# Designing a minibinder against NudL

The target was the putative Nudix hydrolase NudL from Chloroflexota, possibly a single domain of it.

Target sequence: MERARPSLQALIRGLRERLAQPLPGASAQWEMAPPYRRASLEHRNEELARARAAAVLILLYPNGPDLAFPLTLRTFHVAYHKGQVSLPGGACEPGESPVEAALRETEEELGPLEDPVEFLGLLTPLFVPPSGFMVHPVVGYLPRRPTFRPAPIEVAEVLEATLSWLLDPRYQGEEEREVQGVRWRIPVFRLGKHTIWGATAMILAEFRAVVREALASTR

Starting binder: MEVSFILFYSMSPENARKFFREFQKAYREYRRRKRRSRGGEEDARLRREFQARKWALLRRYSR

Structure prediction before any mutation:
């Protein structure tokens, strides 16, 4: 009798359990923060009061013995994320909770999902000063790999990342980037020819910590 | 912070999973009906019905 992949099911159970506990939080996020983010901590109260809500989705699905999730390369028309790799998601509409917004934006960008998404948990909200958004990361799970139908106006490319990639330090490092006339050494994840940095990298840094702890608890 | 956020963040993990499953059923039904809609007032009615359903789910699972 061939069974469902028990290590993936155990990992999903472990993730569900770990996401229900106090999150690793800002200290984990800051492992992948650009240096200029740390310098701006003292401006938070008024900016936070005016922050608009956004949600993004880490949508996990089986990929052989691993779990994978999609990232999007945004088209040139997206003002805040021109040519950047990001999680699917976007601004919350009035009255939407974060899971509602995350699902709606994901299906708008990547096409309707045939299976219901299981909610696994939330990560720590992250304020993104250039955009003025408070980003609420949502973690969800599909039991089968979905068929993506990316919206060409919004999404130039769909990328697939695995949890093995997320945990492997060979795909992590620093790169120099010029931001507003200043050159910074910025922490990055590398996925093929693409570079992931900034808010997306900070969200993935916390998720990396959650995955590490979930794996440790599943033995 | 909006009421929808407060209600969702107040849910137990179990209730958040139930809310999201039921929300997705309502959302798919709304999308299906909207594709078949003649537009105009029918669109507005469908949106009001979906919003009412969604708010009922938020309240139900936040208790």
């Amino acid at each position: 009798m061939e069974r469902a992949r028990p290590s993936l099911q155990a990992l999903i159970r472990g993730l569900r359990e770990r996401l229900a506990q106090p999150l690793p939080g800002a200290s984990a996020q800051w492992e992948m923060a650009p240096p200029y983010r740390r310098a701006s901590l003292e401006h938070r109260n008024e900016e936070l009061a005016r922050a608009r809500a956004a949600a993004v989705l880490i949508l996990l699905y089986p990929n052989g013995p691993d779990l994978a999730f999609p990232l999007t390369l945004r088209t040139f028309h997206v003002a805040y994320h021109k040519g950047q790799v990001s999680l699917p998601g976007g601004a919350c509409e009035p009255g939407e909770s974060p899971v509602e917004a995350a699902l709606r934006e994901t299906e708008e960008e990547l096409g309707p999902l045939e299976d219901p998404v299981e909610f696994l948990g939330l990560l720590t909200p992250l304020f993104v000063p250039p955009s003025g958004f408070m980003v609420h990361p949502v973690v969800g799970y599909l039991p089968r790999r979905p068929t993506f139908r990316p919206a060409p106006i919004e999404v130039a490319e769909v990328l697939e990342a695995t949890l093995s990639w997320l945990l492997d330090p060979r795909y992590q490092g620093e790169e120099e980037r010029e931001v507003q006339g200043v050159r910074w050494r910025i922490p990055v994840f590398r996925l093929g020819k693409h570079t992931i940095w900034g808010a997306t990298a900070m969200i993935l840094a916390e998720f990396r910590a959650v995955v590490r702890e979930a794996l440790a608890s599943t033995r | 912070m909006e009421v929808s956020f407060i209600l969702f963040y107040s849910m137990s993990p179990e209730n958040a999973r139930k809310f999201f499953r039921e929300f997705q059923k309502a959302y798919r039904e709304y999308r299906r009906r909207k594709r078949r809609s003649r537009g105009g007032e029918e669109d507005a009615r469908l949106r009001r019905e979906f919003q009412a359903r969604k708010w009922a789910l938020l309240r139900r699972y936040s208790r």

All structures were computed models of target and binder together, and every binding outcome was predicted from them rather than measured.

## The Gly95 loop and the Glu107 helix

Round 1 changed serine 4 to asparagine in the binder's first helix, and predicted binding became much weaker. Ser4 had hydrogen-bonded to the backbone of target Gly95 and Glu96. Asn4 kept its hold on Gly95 but lost Glu96, and binder Arg17 left target Glu118. The larger side chain may have fitted poorly so close to the target's loop.

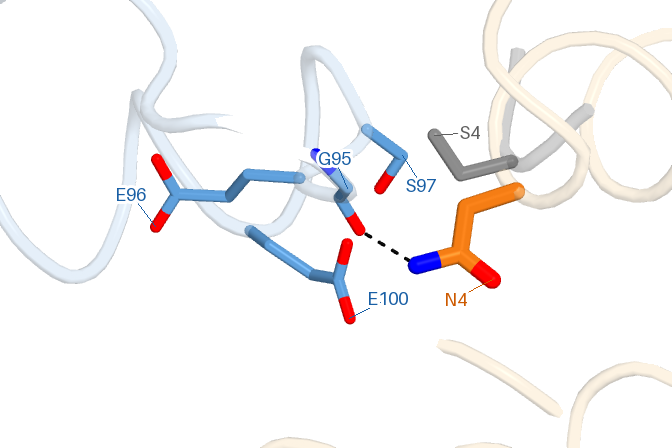
Serine 4 to asparagine near target Gly95 and Glu96, with the old side chain gray, the new one orange and target residues blue. The close-ups each come from a single predicted structure, whose polar contacts are dashed; the text follows the consensus of the predictions, so the two can differ.

Round 2 combined glutamate 2 to arginine, serine 4 to threonine, arginine 28 to alanine and tryptophan 55 to tyrosine. This variant was predicted to bind far more weakly. Binder positions 2 and 4 lost their hydrogen bonds to the backbone of target Gly95, which Tyr55 only grazed. Ala28 could not replace arginine's bonds to the backbone of target Leu113 and Asp115. No single swap could be blamed.

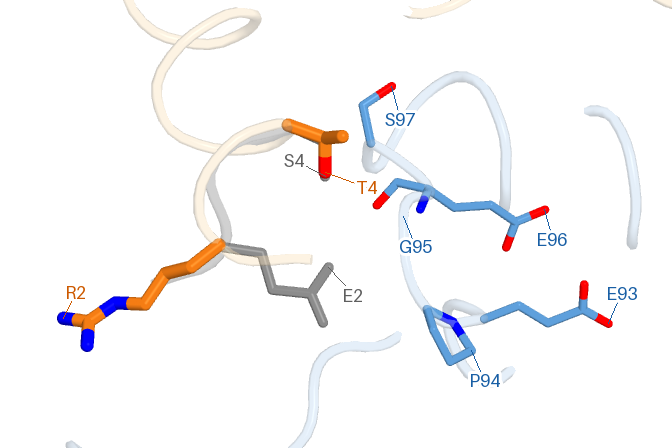
Serine 4 to threonine and glutamate 2 to arginine beside target residues Glu93 to Ser97.

In round 3, tyrosine 27 to arginine, in the second helix, was predicted to tighten binding and became the baseline. The tyrosine had rested against target Leu103 and Arg104. Arginine gave up Arg104, kept Leu103 and formed a salt bridge with target Glu107. It probably suited this spot because its long stem could cover the leucine while its charged tip reached the glutamate.

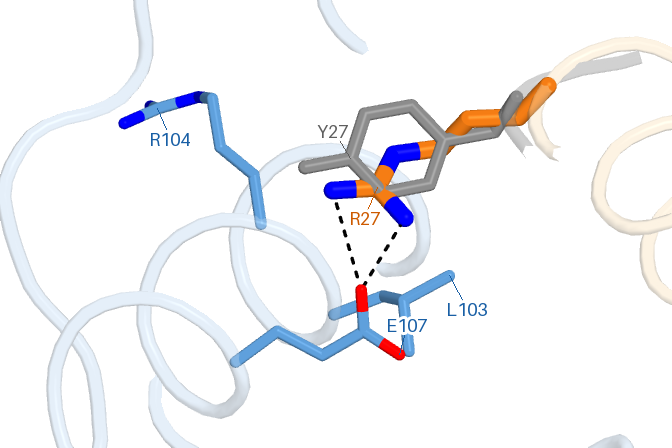
Tyrosine 27 to arginine with target Leu103, Arg104 and Glu107.

Round 4 took tryptophan 55 to glutamine in the third helix. Predicted binding was about the same, and the baseline stayed. The ring's contact with target Gly95 disappeared, while binder Arg31 gained a salt bridge with target Glu107. Either the ring contributed little or the changes offset each other.

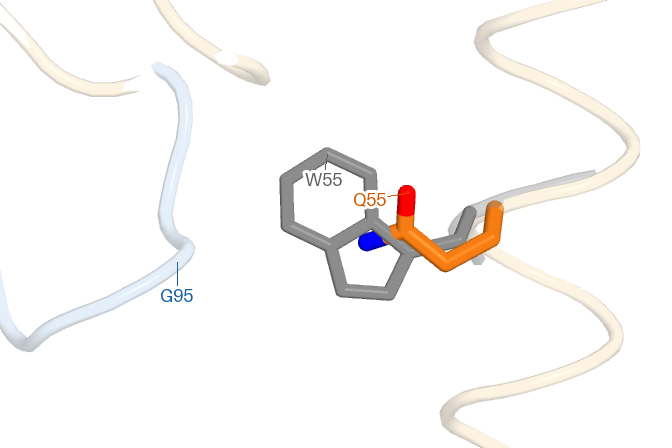
Tryptophan 55 to glutamine near target Gly95.

Round 5 brought serine 4 to glycine, phenylalanine 20 to leucine, lysine 54 to serine and leucine 58 to phenylalanine. Much weaker binding was predicted, and the binder could not be placed reliably. Binder Phe20 had covered target Val99, Leu103, Val117 and Phe119, and Lys54 had paired with target Glu100. Shortening these side chains, or loosening the first helix with glycine, could have contributed.

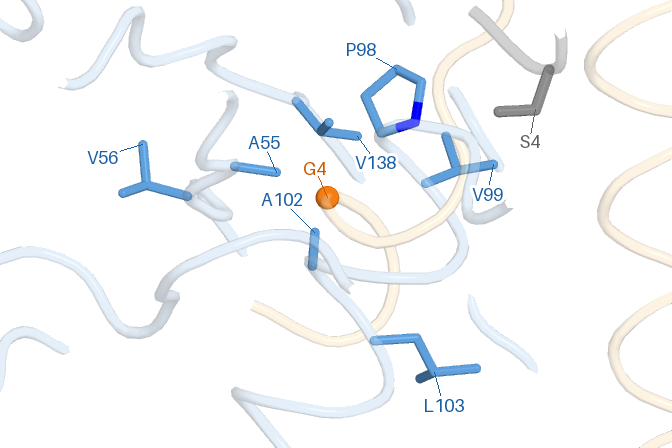
Serine 4 to glycine, overlaid on the baseline pose, with target Pro98, Val99 and Leu103.

Lysine 54 to arginine, alone in round 6, was predicted to bind far more weakly, with no dependable pose. From the third helix, Lys54 had both hydrogen-bonded to the backbone of target Gly95 and formed the salt bridge with Glu100. Arginine preserved the charge, so the site seemed also to require the compact tip of lysine.

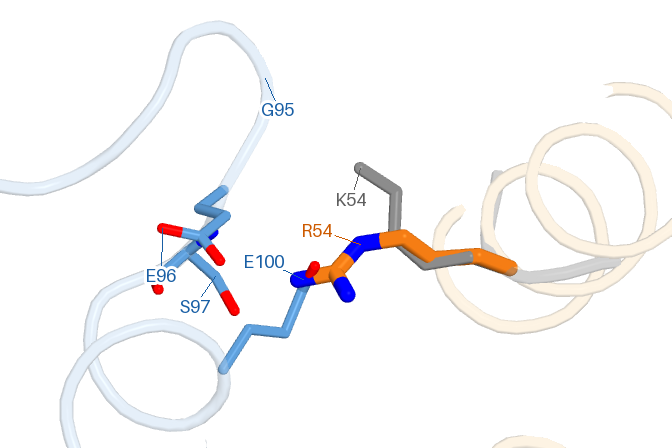
Lysine 54 to arginine, overlaid on the baseline pose, with target Gly95 and Glu100.

Round 7 tried tryptophan 55 to arginine, which left predicted binding essentially unchanged and was not kept. Like glutamine, arginine made no lasting contact with the target, suggesting that the ring's contact with target Gly95 was dispensable.

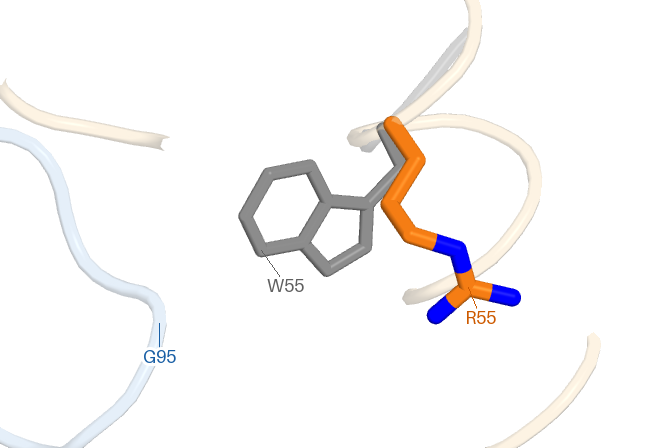
Tryptophan 55 to arginine near target Gly95.

## The face around Phe119 and His136

Round 8 joined phenylalanine 8 to methionine, arginine 17 to tyrosine, glutamine 24 to valine and tryptophan 55 to asparagine. Predicted binding weakened sharply, and the pose became uncertain. Binder Phe8 had lain across target Ser97, Pro98, Val99, Phe119 and Leu122. Gln24 had hydrogen-bonded to the backbone of target Val117, which valine's side chain cannot do. The separate effects were unresolved.

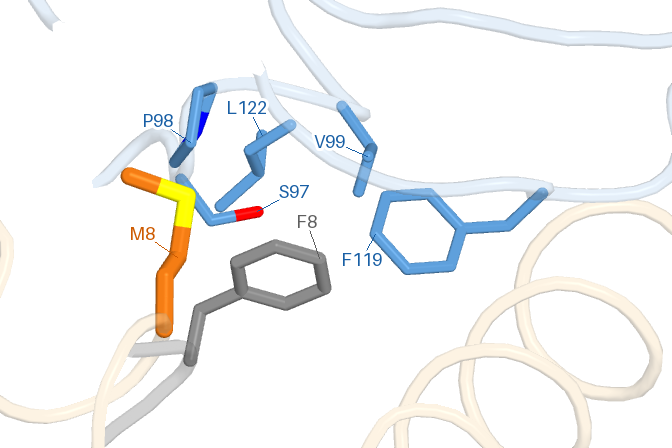
Phenylalanine 8 to methionine, overlaid on the baseline pose, with target Pro98, Val99, Phe119 and Leu122.

Round 9 isolated arginine 17 to tyrosine, in the second helix, and this too was predicted to bind much more weakly. Arg17 had packed against target Arg16, Glu118 and Phe119. Tyrosine removed the like-charge pairing with Arg16 but lost Glu118. Elsewhere, binder Trp55 left target Gly95 and Arg31 gained a salt bridge with target Glu107. A long, positive side chain beside Glu118 apparently outweighed the nearby repulsion.

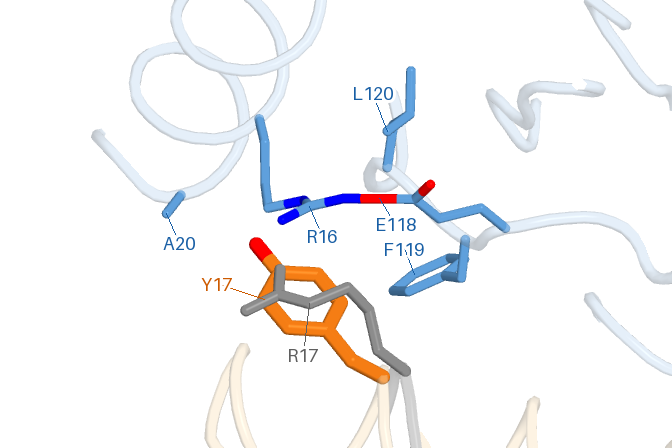
Arginine 17 to tyrosine with target Arg16, Glu118 and Phe119.

In round 10, phenylalanine 5 to arginine, phenylalanine 8 to glutamate, proline 13 to alanine and alanine 16 to serine gave far weaker predicted binding and no reliable placement. Binder Phe5 had covered a patch including target Ala53, Pro98 and His136, while Pro13 and Ala16 had touched target Ala20 and Phe119, respectively. Putting charges where both rings had met largely nonpolar surface was a plausible cause.

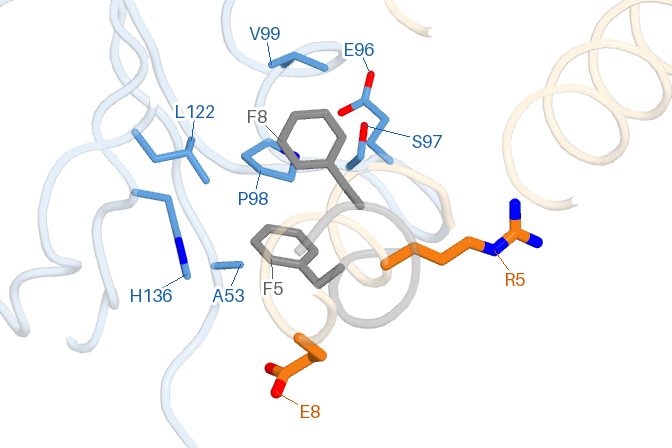
Phenylalanine 5 to arginine and phenylalanine 8 to glutamate, overlaid on the baseline pose, with target Pro98, Leu122 and His136.

The swaps in round 11 were glutamate 2 to glycine, phenylalanine 5 to arginine, arginine 17 to histidine and arginine 28 to proline. The variant was predicted to bind much more weakly and could not be positioned with confidence. Besides altering the binder side chains facing target Pro98 and Glu118, it put proline inside the second helix, possibly distorting it.

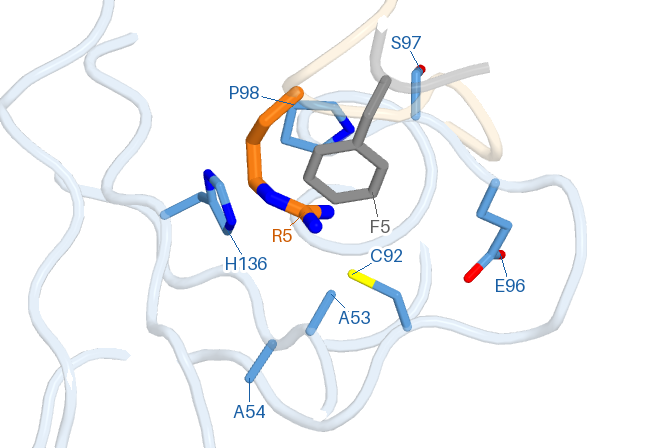
Phenylalanine 5 to arginine, overlaid on the baseline pose, with target Ala53, Pro98 and His136.

Round 12 changed tyrosine 9 to arginine in the first helix, greatly weakening predicted binding. Tyr9 had packed against target Leu122 and His136 and hydrogen-bonded to the histidine. Arg9 merely brushed Leu122. The binder shifted, pulling Phe5 from target Cys92 and Ser97, and Phe8 from target Pro98. The tyrosine's ring and hydroxyl therefore seemed to help seat the whole helix.

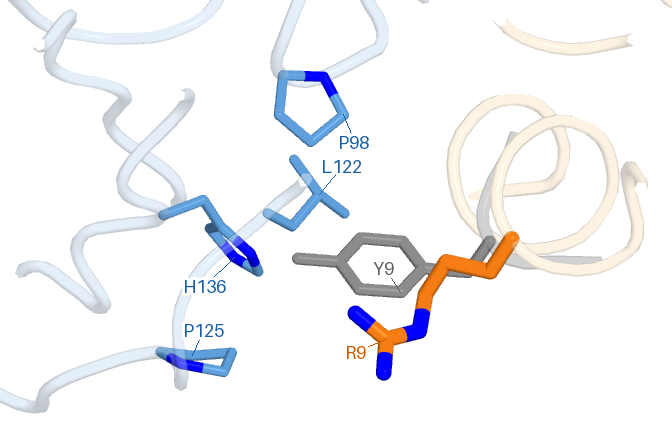
Tyrosine 9 to arginine with target Leu122 and His136.

Round 13 combined phenylalanine 5 to leucine, proline 13 to leucine, phenylalanine 20 to leucine and arginine 28 to tryptophan. Again, much weaker binding was predicted. Leu5 retained only target Pro98 and His136, Leu20 lost target Leu103 and Val117, and Trp28 found no stable partner. Binder Arg17 and Arg27 also left target Glu118 and Leu103, respectively. Leu13 reached target Phe119 and Arg17 gained backbone hydrogen bonds, but these apparently did not compensate for the thinner packing.

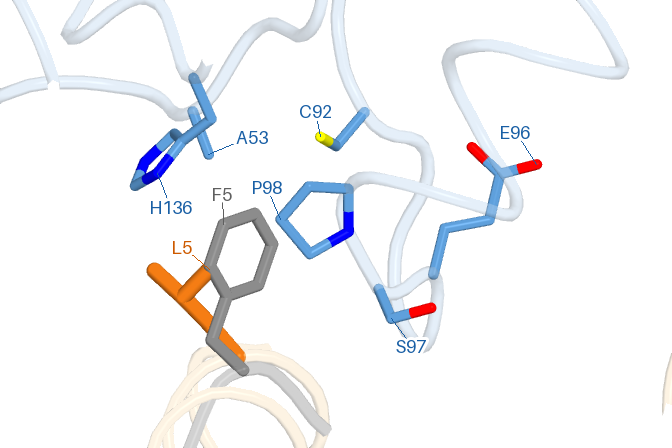
Phenylalanine 5 to leucine with target Ala53, Cys92, Pro98 and His136.

With arginine 17 to aspartate in round 14, the binder was predicted to bind far more weakly and had no trustworthy pose. A negative charge might have complemented target Arg16, but aspartate is short and could have been repelled by target Glu118. As with tyrosine, removing the like-charge pairing brought no net benefit.

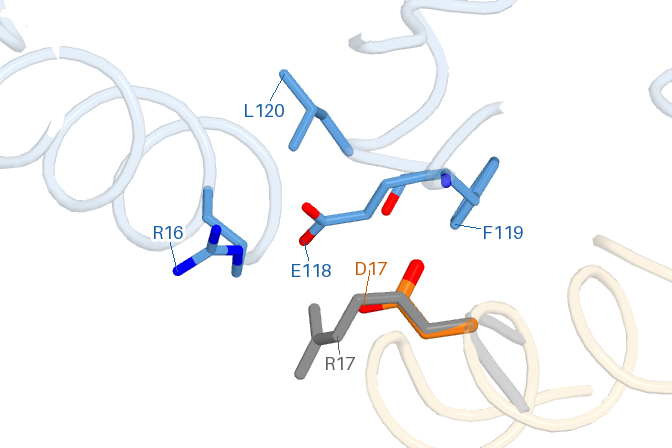
Arginine 17 to aspartate, overlaid on the baseline pose, with target Arg16 and Glu118.

## Around Pro98 and Glu100

Round 15 changed lysine 54 to tyrosine. Predicted binding was much weaker, and the placement was unreliable. A neutral ring could not reproduce the salt bridge with target Glu100 and, like arginine, may have been too broad to fit beside target Gly95.

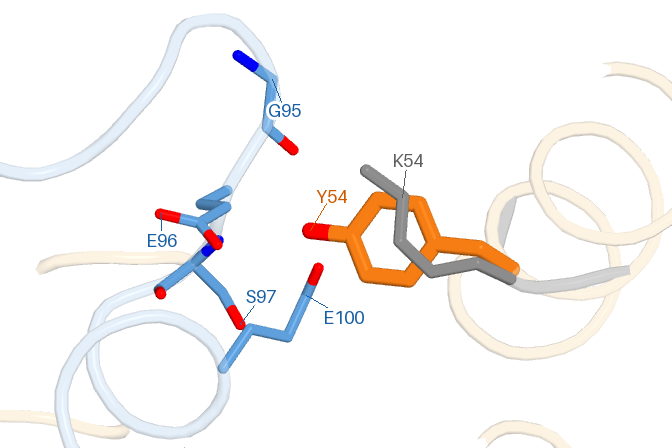
Lysine 54 to tyrosine, overlaid on the baseline pose, with target Gly95 and Glu100.

Round 16 introduced phenylalanine 5 to tryptophan, proline 13 to aspartate, phenylalanine 19 to isoleucine and phenylalanine 23 to serine. Far weaker binding was predicted, without a convincing pose. Binder Phe19 and Phe23, in the second helix, had rested on target Val99 and Glu100. Removing those rings, crowding position 5 or placing a charge by target Ala20 could each have mattered.

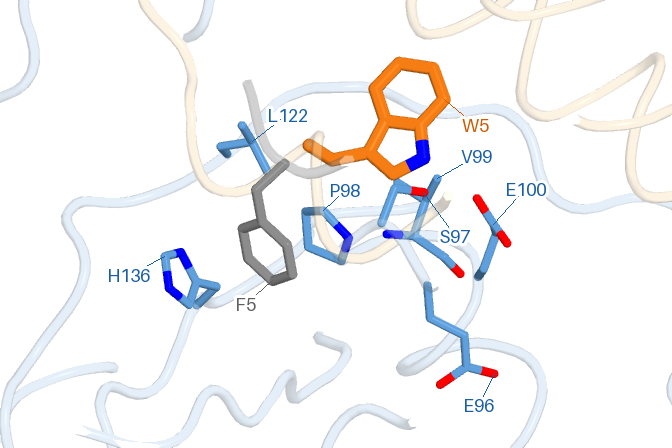
Phenylalanine 5 to tryptophan, overlaid on the baseline pose, with target Pro98 and His136.

Round 17 made serine 4 to alanine, phenylalanine 5 to methionine, arginine 21 to tyrosine and phenylalanine 23 to tyrosine. Together they were predicted to bind more tightly, and all entered the baseline. Tyr21, in the second helix, packed against target Pro116, where arginine had made no steady contact, and Tyr23 stayed on target Glu100. Ala4, small and helix-favoring, lay against target Gly95 and Glu96 without serine's hydrogen bonds. Met5 kept only target Pro98 and His136, as leucine had, so that narrower footprint was tolerable here. The new contact with Pro116 might have helped, but no swap was tested alone.

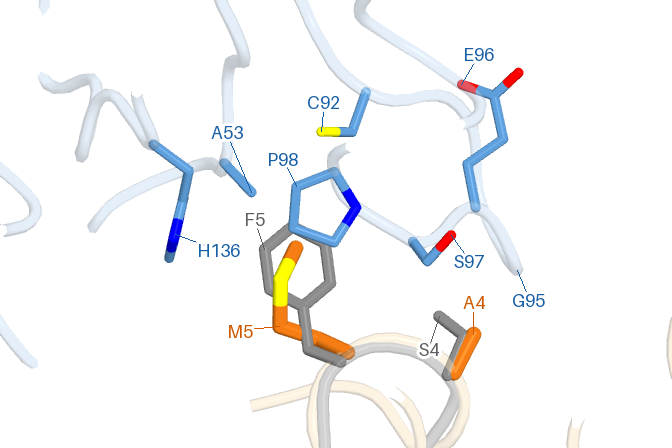
Phenylalanine 5 to methionine and serine 4 to alanine with target Gly95, Glu96, Pro98 and His136.

Round 18 combined proline 13 to phenylalanine, alanine 16 to phenylalanine, arginine 27 to leucine and lysine 54 to serine. Predicted binding fell steeply, and no pose was well supported. Large rings replaced small binder residues facing target Ala20 and Phe119, and the charges that had paired with target Glu107 and Glu100 were removed. Crowding, lost salt bridges or both could have been responsible.

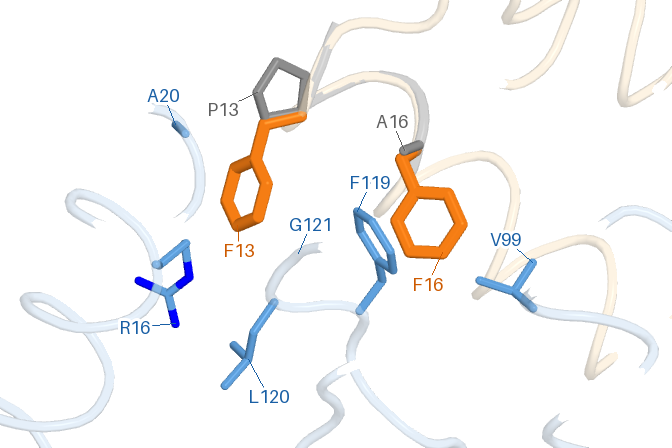
Proline 13 and alanine 16 to phenylalanine, overlaid on the baseline pose, with target Ala20 and Phe119.

## The interface as a whole

The best design was that of round 17, carrying Ala4, Met5, Tyr21, Tyr23 and Arg27. It had a confidently modeled interface and was predicted to bind far more tightly than the starting binder.

Final binder: MEVAMILFYSMSPENARKFFYEYQKARREYRRRKRRSRGGEEDARLRREFQARKWALLRRYSR

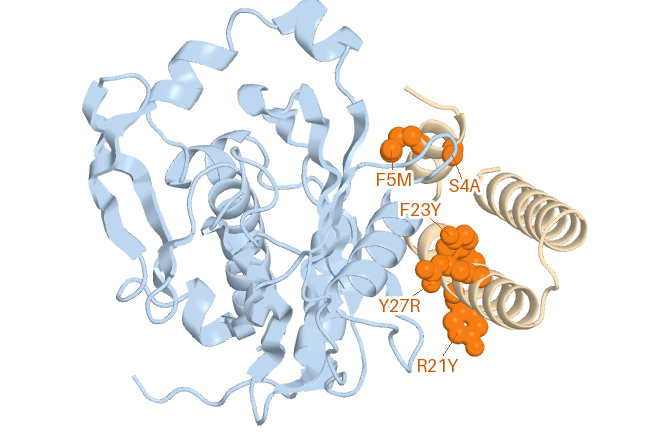
The final complex, with the target pale blue, the binder pale orange and side chains that differ from the start as orange spheres.

The predictions favored nonpolar cover over target Pro98, Val99, Leu103, Phe119 and Leu122, supplied mainly by binder Phe8 and Phe20, although neither was varied alone. Single swaps supported tyrosine at binder position 9 against target His136, and positive side chains at the acidic sites: arginine at 17 by Glu118, arginine at 27 by Glu107, and lysine in particular at 54 between Glu100 and Gly95.

Less directly, they favored a small residue at binder position 4, methionine or phenylalanine at 5, tyrosines at 21 and 23, and a retained Gln24 reaching the backbone of target Val117. Position 55 tolerated polar replacements. The changes to avoid were added bulk at 4 or 54, loss of Tyr9 or Arg17 and, judging only from combined swaps, charges at 5 and 8 or large rings at 13 and 16.